The target is a periplasmic protein, and the binder is an antibody Fv made of a VH and a VL domain. The site is a group of beta strands and their neighbouring loops, a surface that mixes aromatic and aliphatic side chains with glycines and aspartates.

Target sequence: MKRFITPFLMLLSFSVFADFKPYDISRYEPAVPGDKPVVFKADDQPVTAVQNDEFAVVNYGKTDLCPAGGFYLVNIKRRTYQFVDPGSCSAMVKVTLETVPYTNKNINIQRLTFYAGDEITARYPLYGY

Starting design: VH: QVQLQQSGPRLVRPSQTLSLTCAISGDSISGGIPRWSWIRQSPSRGLEWLGRTSLQIFWMNDYAVSVKSRITVNPDTSRNQFTLQLNSVTPEDTALYYCARSIRFYFGKVDMYWGQGTLVTVSS VL: QSALTQPASVSGSPGQSITISCTGTSSDKKRYSLVTWYQQHPDKAPKVLLYYVNKADSGVSSRFSGSKSGNTASLTISGLQAEDQADYHCSSRPNSNKYVFGGGTKLTVL

Predicted structure:
């Protein structure tokens, strides 16, 4: 005698993209050999500022010297991270990741851009990263 | 303690290339936090930041507009040093040249660790 | 051309107070919000006196103080002493990855 209880086999037809949790950076390695691992203090309020399926950008909190905060670029596939300079310490700093054509290569790459208001303060093409 | 030791010629002829070296002890050039700069000082212009190299995702350079067409700053990771190359020099490039290590605002006070300085004269 | 303007020279007698100004030339006051002061004796590299406008570096005498109003930072040296005779520089880090320096001020102790 077989009883069929069909469990809900209709699993997600759409993937829910889970946010990169800032504390997961502790399970990743510094990409730069001279860098020390990131250690959050009790008062740190780290956030994921932006992400896609390849990269996340973690801001681990503002300081008196830099109201913008400290930014880490996380490579999700390589399980590495490194500090990136936002080019400004303005509290209005924002960061974007976007897919752009890479000149003379017929490929697309990710580009990391920091803004203070409408001004681009730093820009990093992630070719070969 | 971080120390920067400069070396290079004190006399360079006009139209030639000025080349200086900065050796680093007490820190690694391959750190992602410090920036490695060249600064010069002359009576007529005071202190003048020329440019830097730093490891930002990759080795990146930033140069002052006044010298951008003539300057190169290169890291040498195997010797733990970095270099200045200034092409096509004129007597107006006569100055006391310093190398310096700086730290990003986020990681502490804003300061520079300075080399001892090298007086470079550009003349025939 | 310096983006930060300092007086070329100032003088004072021992025991007096003097003030050295550092004024940004851009109307964007945020470009000059973080100021560092350096002291430079003859034949020596500059050394930091104050950073972040008014924070003293380690071992710097309390006779050195800093302030900022609008686009002008000020270094004040109280109780002037003969060893204070030096060049004084200001610098700022505007919203770019570049340093800018003032033209420098020669302090003469009379």
């Amino acid at each position: 005698m077989k009883r069929f209880i069909t469990p809900f086999l209709m699993l997600l037809s759409f993937s829910v993209f889970a946010d990169f949790k800032p504390y997961d950076i502790s399970r990743y390695e510094p990409a730069v050999p001279g860098d020390k691992p990131v250690v959050f203090k009790a008062d740190d309020q780290p956030v994921t500022a932006v992400q896609n399926d390849e990269f996340a950008v973690v801001n681990y909190g503002k300081t008196d010297l830099c109201p913008a905060g400290g930014f880490y670029l996380v490579n999700i596939k390589r399980r590495t991270y490194q500090f990136v300079d936002p080019g400004s310490c303005s509290a209005m700093v924002k960061v974007t990741l976007e897919t752009v054509p890479y000149t003379n290569k017929n490929i697309n790459i990710q580009r990391l851009t920091f803004y203070a208001g409408d001004e681009i303060t730093a820009r990093y093409p992630l070719y070969g990263y | 303690q971080v120390q920067l030791q400069q070396s290079g010629p004190r006399l360079v002829r006009p139209s030639q290339t000025l080349s200086l070296t900065c050796a680093i002890s007490g820190d690694s050039i391959s750190g992602g936090i410090p920036r490695w700069s060249w600064i010069r000082q002359s009576p007529s212009r005071g202190l003048e930041w020329l440019g830097r190299t730093s490891l930002q995702i990759f080795w990146m350079n930033d140069y002052a507009v006044s010298v951008k067409s003539r300057i190169t700053v290169n890291p040498d990771t195997s010797r733990n040093q970095f270099t200045l190359q200034l092409n096509s020099v004129t007597p107006e490039d006569t100055a006391l040249y310093y190398c310096a290590r700086s730290i990003r605002f986020y990681f502490g006070k804003v300061d520079m660790y300075w080399g001892q300085g090298t007086l470079v004269t550009v003349s025939s | 051309q310096s983006a930060l303007t300092q007086p070329a020279s100032v003088s004072g007698s021992p025991g007096q107070s003097i003030t050295i100004s550092c004024t940004g030339t851009s109307s964007d006051k945020k470009r000059y919000s973080l100021v560092t002061w350096y002291q430079q004796h003859p034949d020596k590299a500059p050394k930091v006196l104050l950073y972040y406008v008014n924070k003293a570096d380690s071992g710097v005498s309390s006779r050195f103080s800093g302030s900022k109003s609008g686009n002008t930072a000020s270094l004040t040296i109280s109780g002037l002493q003969a060893e204070d005779q030096a060049d004084y520089h200001c610098s700022s880090r505007p919203n770019s990855n570049k340093y800018v320096f003032g033209g420098g001020t020669k302090l003469t102790v009379l």

Numbering runs sequentially along each chain and follows no antibody scheme. Binder residues are marked VH or VL, and unmarked residues belong to the target. All structures and changes in binding here come from computation, not experiment. The starting design is the first lead, and each variant is built on the current lead and compared with it.

Problem: Take alanine in place of VH Gly31, phenylalanine in place of VL Tyr52 and aspartate in place of VL Asn95. The glycine grazes the target's Val32, the tyrosine rests on Leu65, and the asparagine brushes Gly87 and Ser88. Do these substitutions favour binding or disfavour it?

Solution: They are predicted to disfavour it, so the starting design stays. The variant cannot be placed reliably on the target, which leaves no new contacts to inspect and no way to divide the blame.

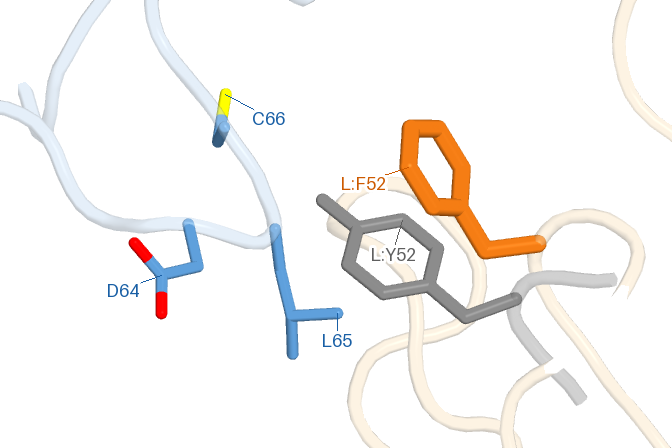
Phenylalanine in place of VL Tyr52 is overlaid on the lead's pose, with the old side chain gray, the new one orange, and target Asp64, Leu65 and Cys66 blue. These views use one predicted model apiece and draw its polar contacts as dashes; the text goes by what most predictions agree on, which may be fewer bonds.

Problem: Imagine a version that differs from the current lead only by aspartate in place of VH Gly31 and valine in place of VH Phe105. The glycine just reaches Val32, while the phenylalanine has no steady partner on the target in this design. How would its affinity compare?

Solution: Predicted affinity is lower, and the variant is dropped. No dependable pose emerges. A new negative charge near the target's Asp35 could be unwelcome, but the loss of the aromatic ring may matter as much.

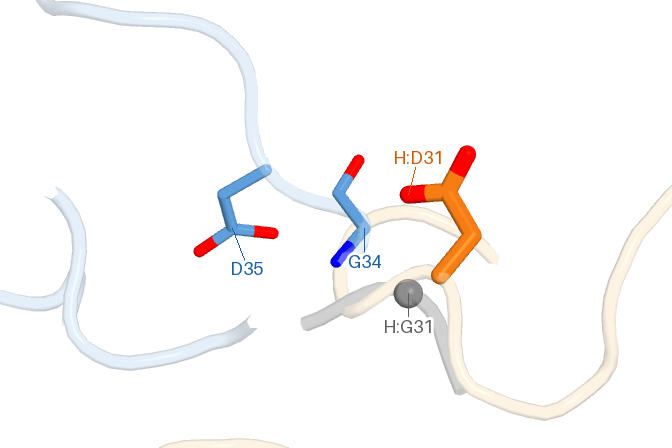
Aspartate in place of VH Gly31 is overlaid on the lead's pose beside target Gly34 and Asp35.

Problem: VH Met60, in CDR-H2, lies against the target's Tyr124. Does arginine in place of VH Met60 impair binding?

Solution: Yes, modelled binding is impaired, and the lead is unchanged. The bound arrangement is uncertain. One possibility is that, in these particular surroundings, a longer, charged side chain settles beside Tyr124 less easily than neutral methionine.

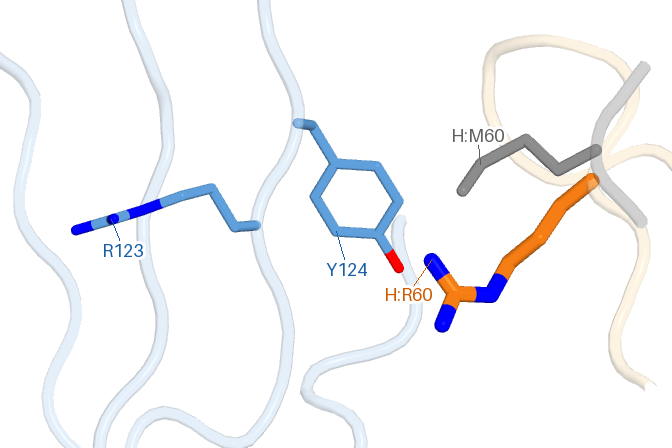
Arginine in place of VH Met60 is overlaid on the lead's pose near target Arg123 and Tyr124.

Problem: VL Ser96, in CDR-L3, makes only glancing contact with Gly87. Is a variant with leucine in place of VL Ser96 worth pursuing for binding?

Solution: Yes, it is predicted to bind better and becomes the current lead. The leucine sits against Gly87 and Ser88, although VH Arg104 loses its packing against Asp85. The larger nonpolar side chain probably covers a stretch of target loop that serine could hardly reach.

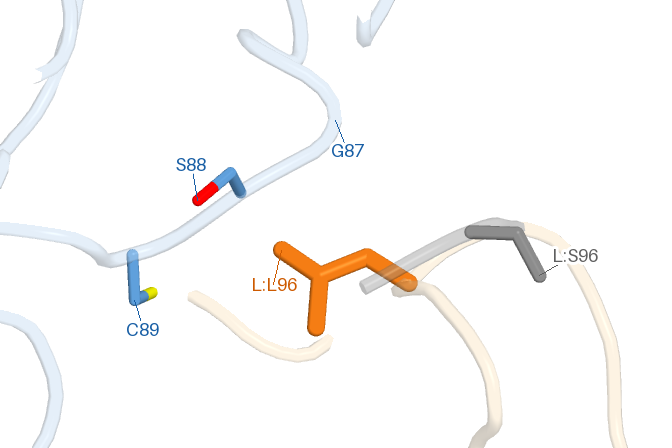
Leucine in place of VL Ser96 is shown with target Gly87, Ser88 and Cys89, with the old binder overlaid on the new pose.

Problem: Consider asparagine in place of VH Gln56, tyrosine in place of VH Phe58 and leucine in place of VH Phe105. In the current lead, the glutamine hydrogen-bonds through its backbone to Gln82, and also bonds to the backbone of Asp85 and to Tyr124, which it leans against. VH Phe58 rests on Pro125, and VH Phe105 now meets Leu65 and Cys89. Does this set favour binding or disfavour it?

Solution: It strongly disfavours it in the prediction, and is discarded. There is no trustworthy pose to examine. Asparagine is one carbon shorter than glutamine and may fall short of its hydrogen-bond partners, though either aromatic substitution could also contribute.

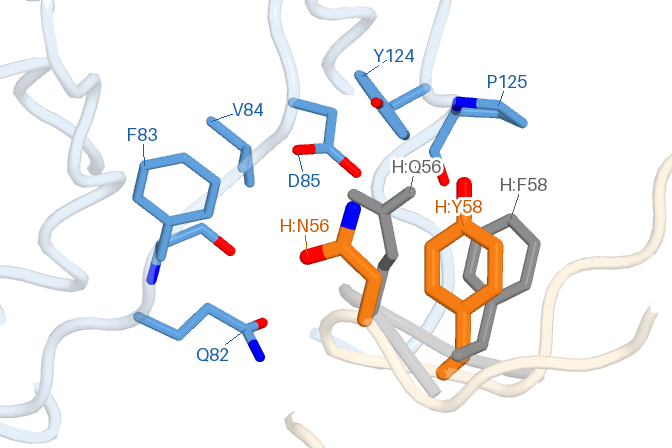
Asparagine in place of VH Gln56 and tyrosine in place of VH Phe58 are overlaid on the lead's pose near target Gln82, Asp85, Tyr124 and Pro125.

Problem: Picture the lead with arginine in place of VH Gly32, valine in place of VH Ile57 and leucine in place of VH Phe105. The glycine skims Val32 and Asp35, the isoleucine nestles among Leu73, Val84, Tyr124, Leu126 and Tyr129, and the phenylalanine lies on Leu65 and Cys89. How would affinity compare?

Solution: Computed affinity is far lower, so the lead stands. With no convincing pose, the reasons are guesses: arginine may crowd the target loop, valine may underfill the hydrophobic patch, and leucine may be a poor stand-in for a flat ring.

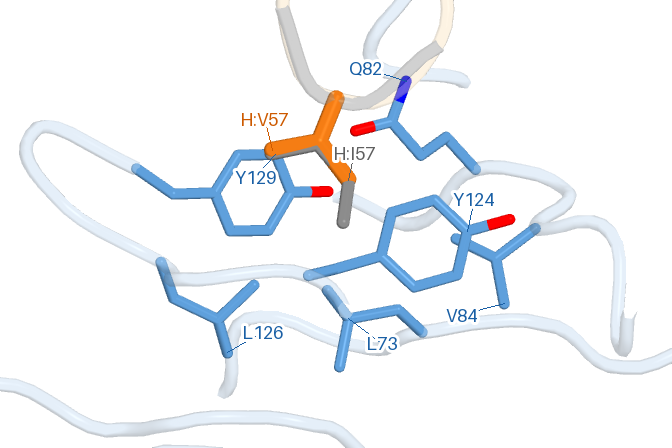
Valine in place of VH Ile57 is overlaid on the lead's pose among target Leu73, Val84, Tyr124, Leu126 and Tyr129.

Problem: VH Ile33 makes no lasting contact with the target, and VH Met60 still lies against Tyr124. Does arginine in place of each impair binding?

Solution: Yes, predicted binding is severely impaired, and this pair is set aside. The variant finds no well-defined position. Arginine in place of VH Met60 was already unfavourable in the starting design. The isoleucine may also support its own loop, a job that a charged residue would do poorly.

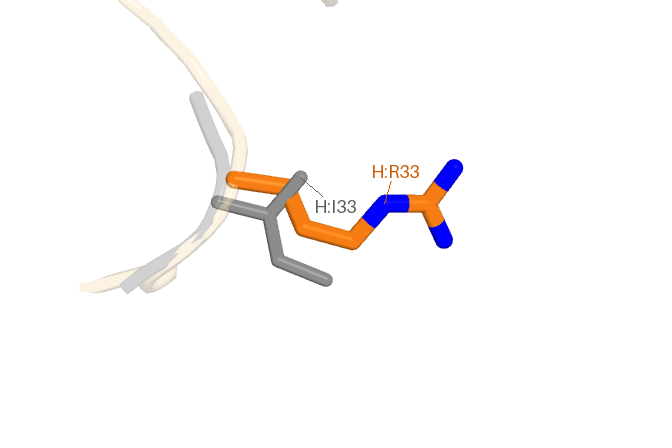
Arginine in place of VH Ile33 is overlaid on the lead's pose, with no target residue close enough to be drawn.

Problem: VH Ser30 lightly touches Val32 and Pro33, while VH Phe58 rests on Pro125. Is a variant with asparagine in place of VH Ser30 and tyrosine in place of VH Phe58 worth pursuing?

Solution: No, it is expected to bind far worse, and the lead holds. Its placement is unresolved, so contacts cannot explain why two modest changes cost so much. Tyrosine at VH position 58 has now appeared in two large losses, but never on its own.

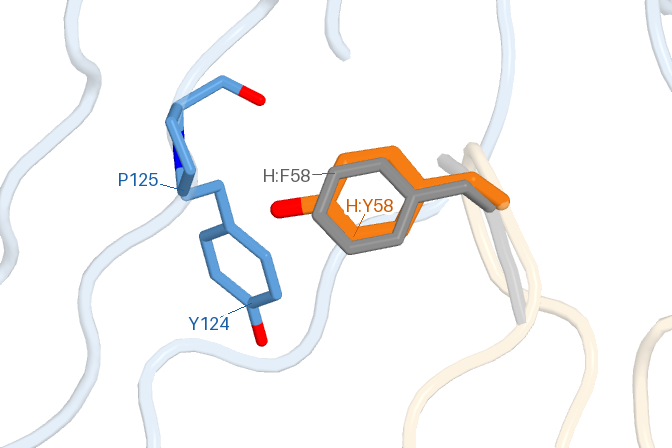
Tyrosine in place of VH Phe58 is overlaid on the lead's pose beside target Tyr124 and Pro125.

Problem: Take serine in place of VH Gly32, leucine in place of VH Ile57 and alanine in place of VL Ser33. The glycine grazes Val32 and Asp35, the isoleucine contacts Leu73, Val84, Tyr124, Leu126 and Tyr129, and VL Ser33 has no steady target partner. Do these favour binding or disfavour it?

Solution: They favour it by a large predicted margin, and all three enter the current lead. VH Ser32 hydrogen-bonds to Asp35 through both backbone and side chain, and VH Ser30 gains a backbone-to-backbone hydrogen bond with Gly34. VH Leu57 occupies the same patch, trading Leu126 for Gln82, while VH Phe58 loosens its hold on Pro125. VL Ala33 makes no steady contact. A small hydroxyl donor suits an aspartate, so the new bonds are a plausible cause, although no substitution is tested alone.

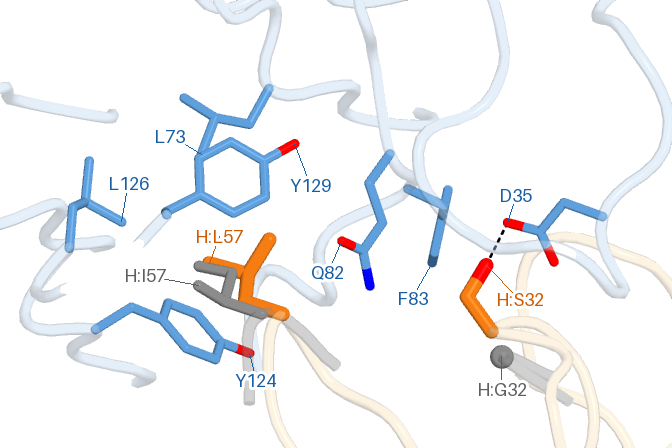
Leucine in place of VH Ile57 and serine in place of VH Gly32 are shown with target Asp35, Leu73, Gln82, Tyr124 and Tyr129.

Problem: Imagine valine in place of VH Ser30, lysine in place of VH Gln56 and valine in place of VL Tyr52. The serine's backbone bonds to Gly34, the glutamine lies against Asp85 and Tyr124, and the tyrosine rests on Leu65 while hydrogen-bonding to the backbone of Asp64. How would affinity compare with the current lead?

Solution: Modelled affinity is much lower, and none of these is kept. No reliable complex emerges. Lysine might look attractive beside Asp85, but its side chain cannot accept hydrogen bonds as glutamine's can, and valine lacks tyrosine's reach and hydroxyl. Any of the three could be responsible.

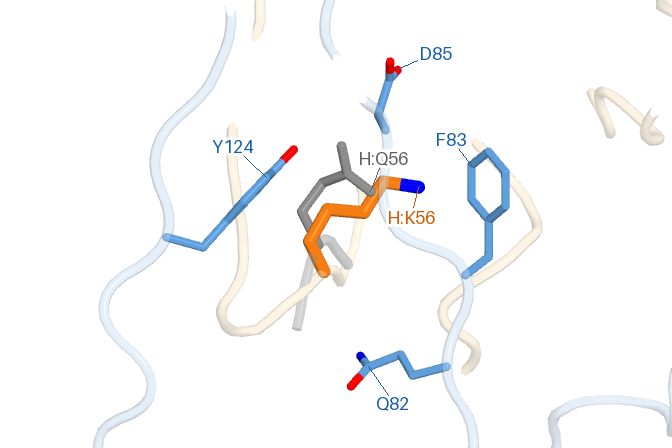
Lysine in place of VH Gln56 is shown with target Gln82, Phe83, Asp85 and Tyr124.

Problem: VH Gly108, in CDR-H3, only brushes Leu65. Does alanine in place of VH Gly108 impair binding?

Solution: No, predicted binding is left about the same, and without a gain the lead keeps its glycine. The alanine has no steady target contact, while VH Phe58 settles back onto Pro125. An extra methyl group seems to be tolerated here without finding anything to grip.

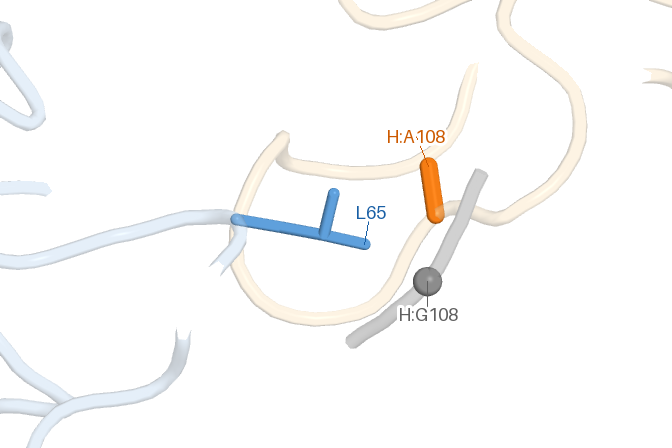
Alanine in place of VH Gly108 is shown with target Leu65.

Problem: VH Ser32 holds Asp35 through backbone and side-chain hydrogen bonds. Is a variant with histidine in place of VH Ser32 worth pursuing?

Solution: No, it is computed to bind far worse, so serine stays. Although the pose is uncertain, this loss belongs to a single substitution. Histidine can donate a hydrogen bond too, but its ring is probably too bulky for such a close approach, in keeping with the poor result for the variant carrying arginine here.

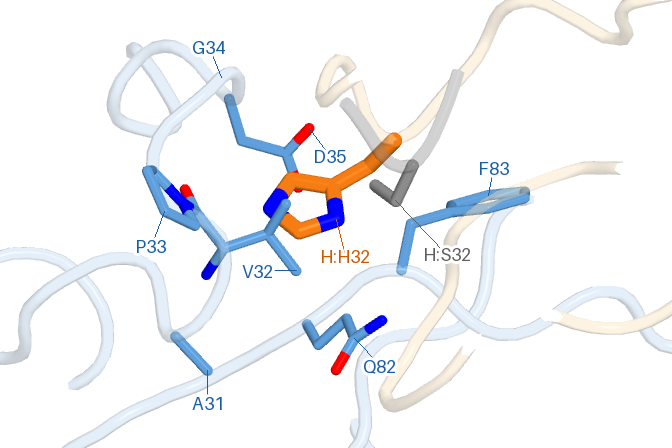
Histidine in place of VH Ser32 is overlaid on the lead's pose near target Val32, Gly34, Asp35, Gln82 and Phe83.

Problem: Consider serine in place of VH Gly31, proline in place of VH Tyr106 and valine in place of VL Lys29. The glycine skims Val32, Gly34 and Asp35, and the lysine has no regular target contact. The tyrosine hydrogen-bonds to the backbone of Gly61 and lies against Thr63, Cys66, Gly69, Gly70 and Phe83. Is binding favoured or disfavoured?

Solution: Disfavoured, by prediction, and the lead is retained. Proline keeps only the Phe83 contact, while neighbouring VH Phe107 picks up Tyr72. The other two positions touch as little as before. Losing the tyrosine's ring and hydrogen bond is the likeliest explanation, though a triple substitution cannot prove it.

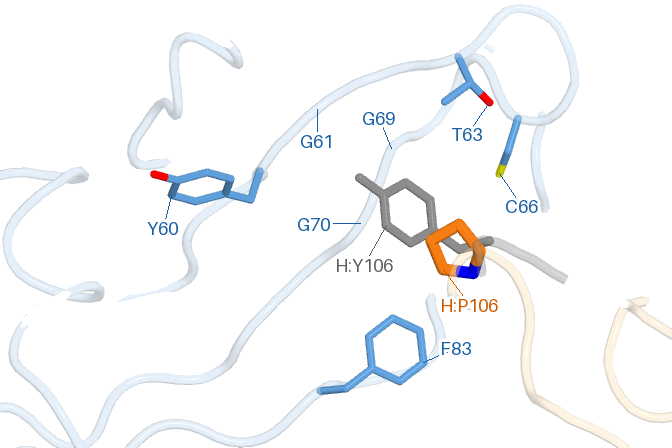
Proline in place of VH Tyr106 is shown with target Gly61, Thr63, Cys66, Gly69, Gly70 and Phe83.

Problem: VH Phe107 sits against the target's Phe83. Suppose the only difference from the current lead is tyrosine in place of VH Phe107. How would affinity compare?

Solution: Expected affinity is lower, so phenylalanine remains. The tyrosine loses Phe83 and only grazes Tyr60, and a new hydrogen bond from VL Tyr52 to the backbone of Leu65 does not make up the difference. The added hydroxyl may fit poorly in this aromatic corner and push the ring away from its partner.

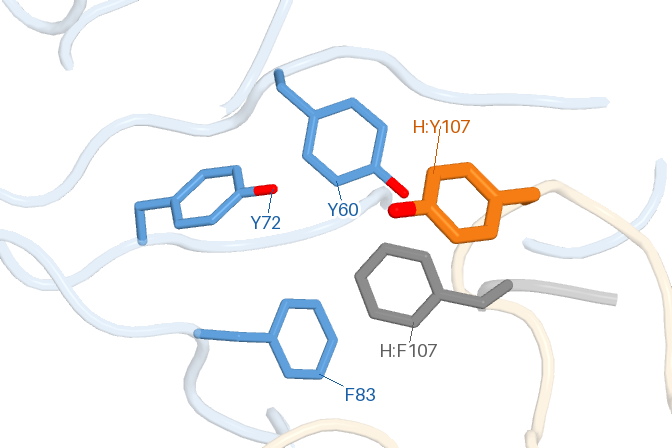
Tyrosine in place of VH Phe107 is shown with target Tyr60, Tyr72 and Phe83.

Problem: In the current lead, VH Phe58 hardly reaches Pro125, and VH Met60 lies against Tyr124. Do glycine in place of VH Phe58 and arginine in place of VH Met60 impair binding?

Solution: No, they improve predicted binding, and both are carried forward. The backbone of VH Gly58 hydrogen-bonds to Tyr129, and VH Arg60 keeps the contact with Tyr124. The same arginine was unfavourable alone in the starting design, so context seems to matter. Glycine may let the loop adjust or make room for it, though the lead has also changed elsewhere since then.

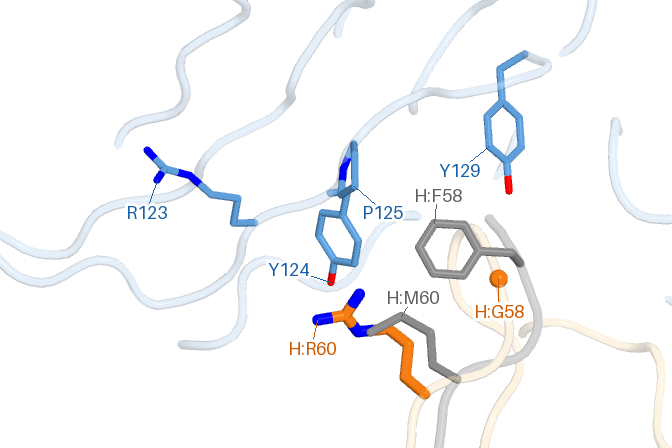
Glycine in place of VH Phe58 and arginine in place of VH Met60 are shown with target Arg123, Tyr124, Pro125 and Tyr129.

This variant is the best design overall, differing from the start by VH Ser32, VH Leu57, VH Gly58, VH Arg60, VL Ala33 and VL Leu96. It is predicted to bind far better than the starting design, with moderate confidence in the modelled interface.

Final design: VH: QVQLQQSGPRLVRPSQTLSLTCAISGDSISGSIPRWSWIRQSPSRGLEWLGRTSLQLGWRNDYAVSVKSRITVNPDTSRNQFTLQLNSVTPEDTALYYCARSIRFYFGKVDMYWGQGTLVTVSS VL: QSALTQPASVSGSPGQSITISCTGTSSDKKRYALVTWYQQHPDKAPKVLLYYVNKADSGVSSRFSGSKSGNTASLTISGLQAEDQADYHCSSRPNLNKYVFGGGTKLTVL

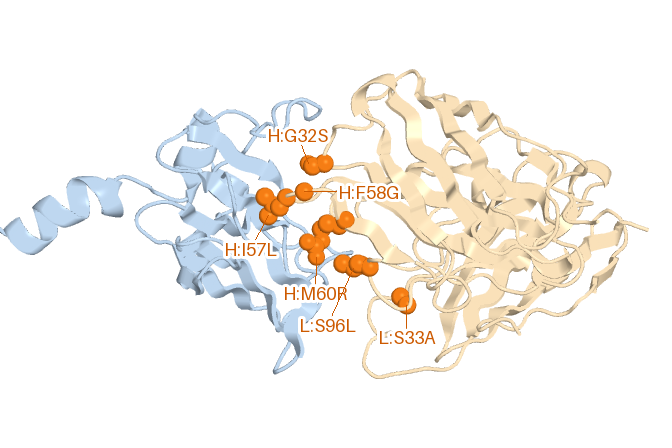
The whole final complex is shown with the target pale blue, the binder pale orange, and side chains that differ from the start as orange spheres.

The predictions favour a binder that covers the target's nonpolar surfaces with closely fitting side chains. In CDR-H3, that means aromatics: VH Phe105 on Leu65 and Cys89, VH Tyr106 reaching from Phe83 to the backbone of Gly61, and VH Phe107 on Phe83. It also means a large aliphatic residue at VH position 57 among Leu73, Val84 and Tyr124, with VL Tyr52 on Leu65 and VL Leu96 against the loop at Ser88.

Around that packing, the favoured designs give the target's aspartates polar partners. Small VH Ser32 hydrogen-bonds to Asp35, VH Gln56 bonds to the backbone of Phe83 and Asp85, and VH Arg35 and VH Arg104 form salt bridges with Asp85, although neither arginine was varied. Backbone hydrogen bonds from VH Ser30 to Gly34 and from VH Gly58 to Tyr129 complete the interface.

The clearest things to avoid are a bulky residue such as histidine at VH position 32 and an added hydroxyl at VH position 107. Replacing VH Gln56, VH Phe105, VH Tyr106 or VL Tyr52 also looks risky, though that evidence comes only from combined substitutions. Arginine at VH position 60 is favoured only in the design that also carries VH Gly58, so the predictions support keeping those two together.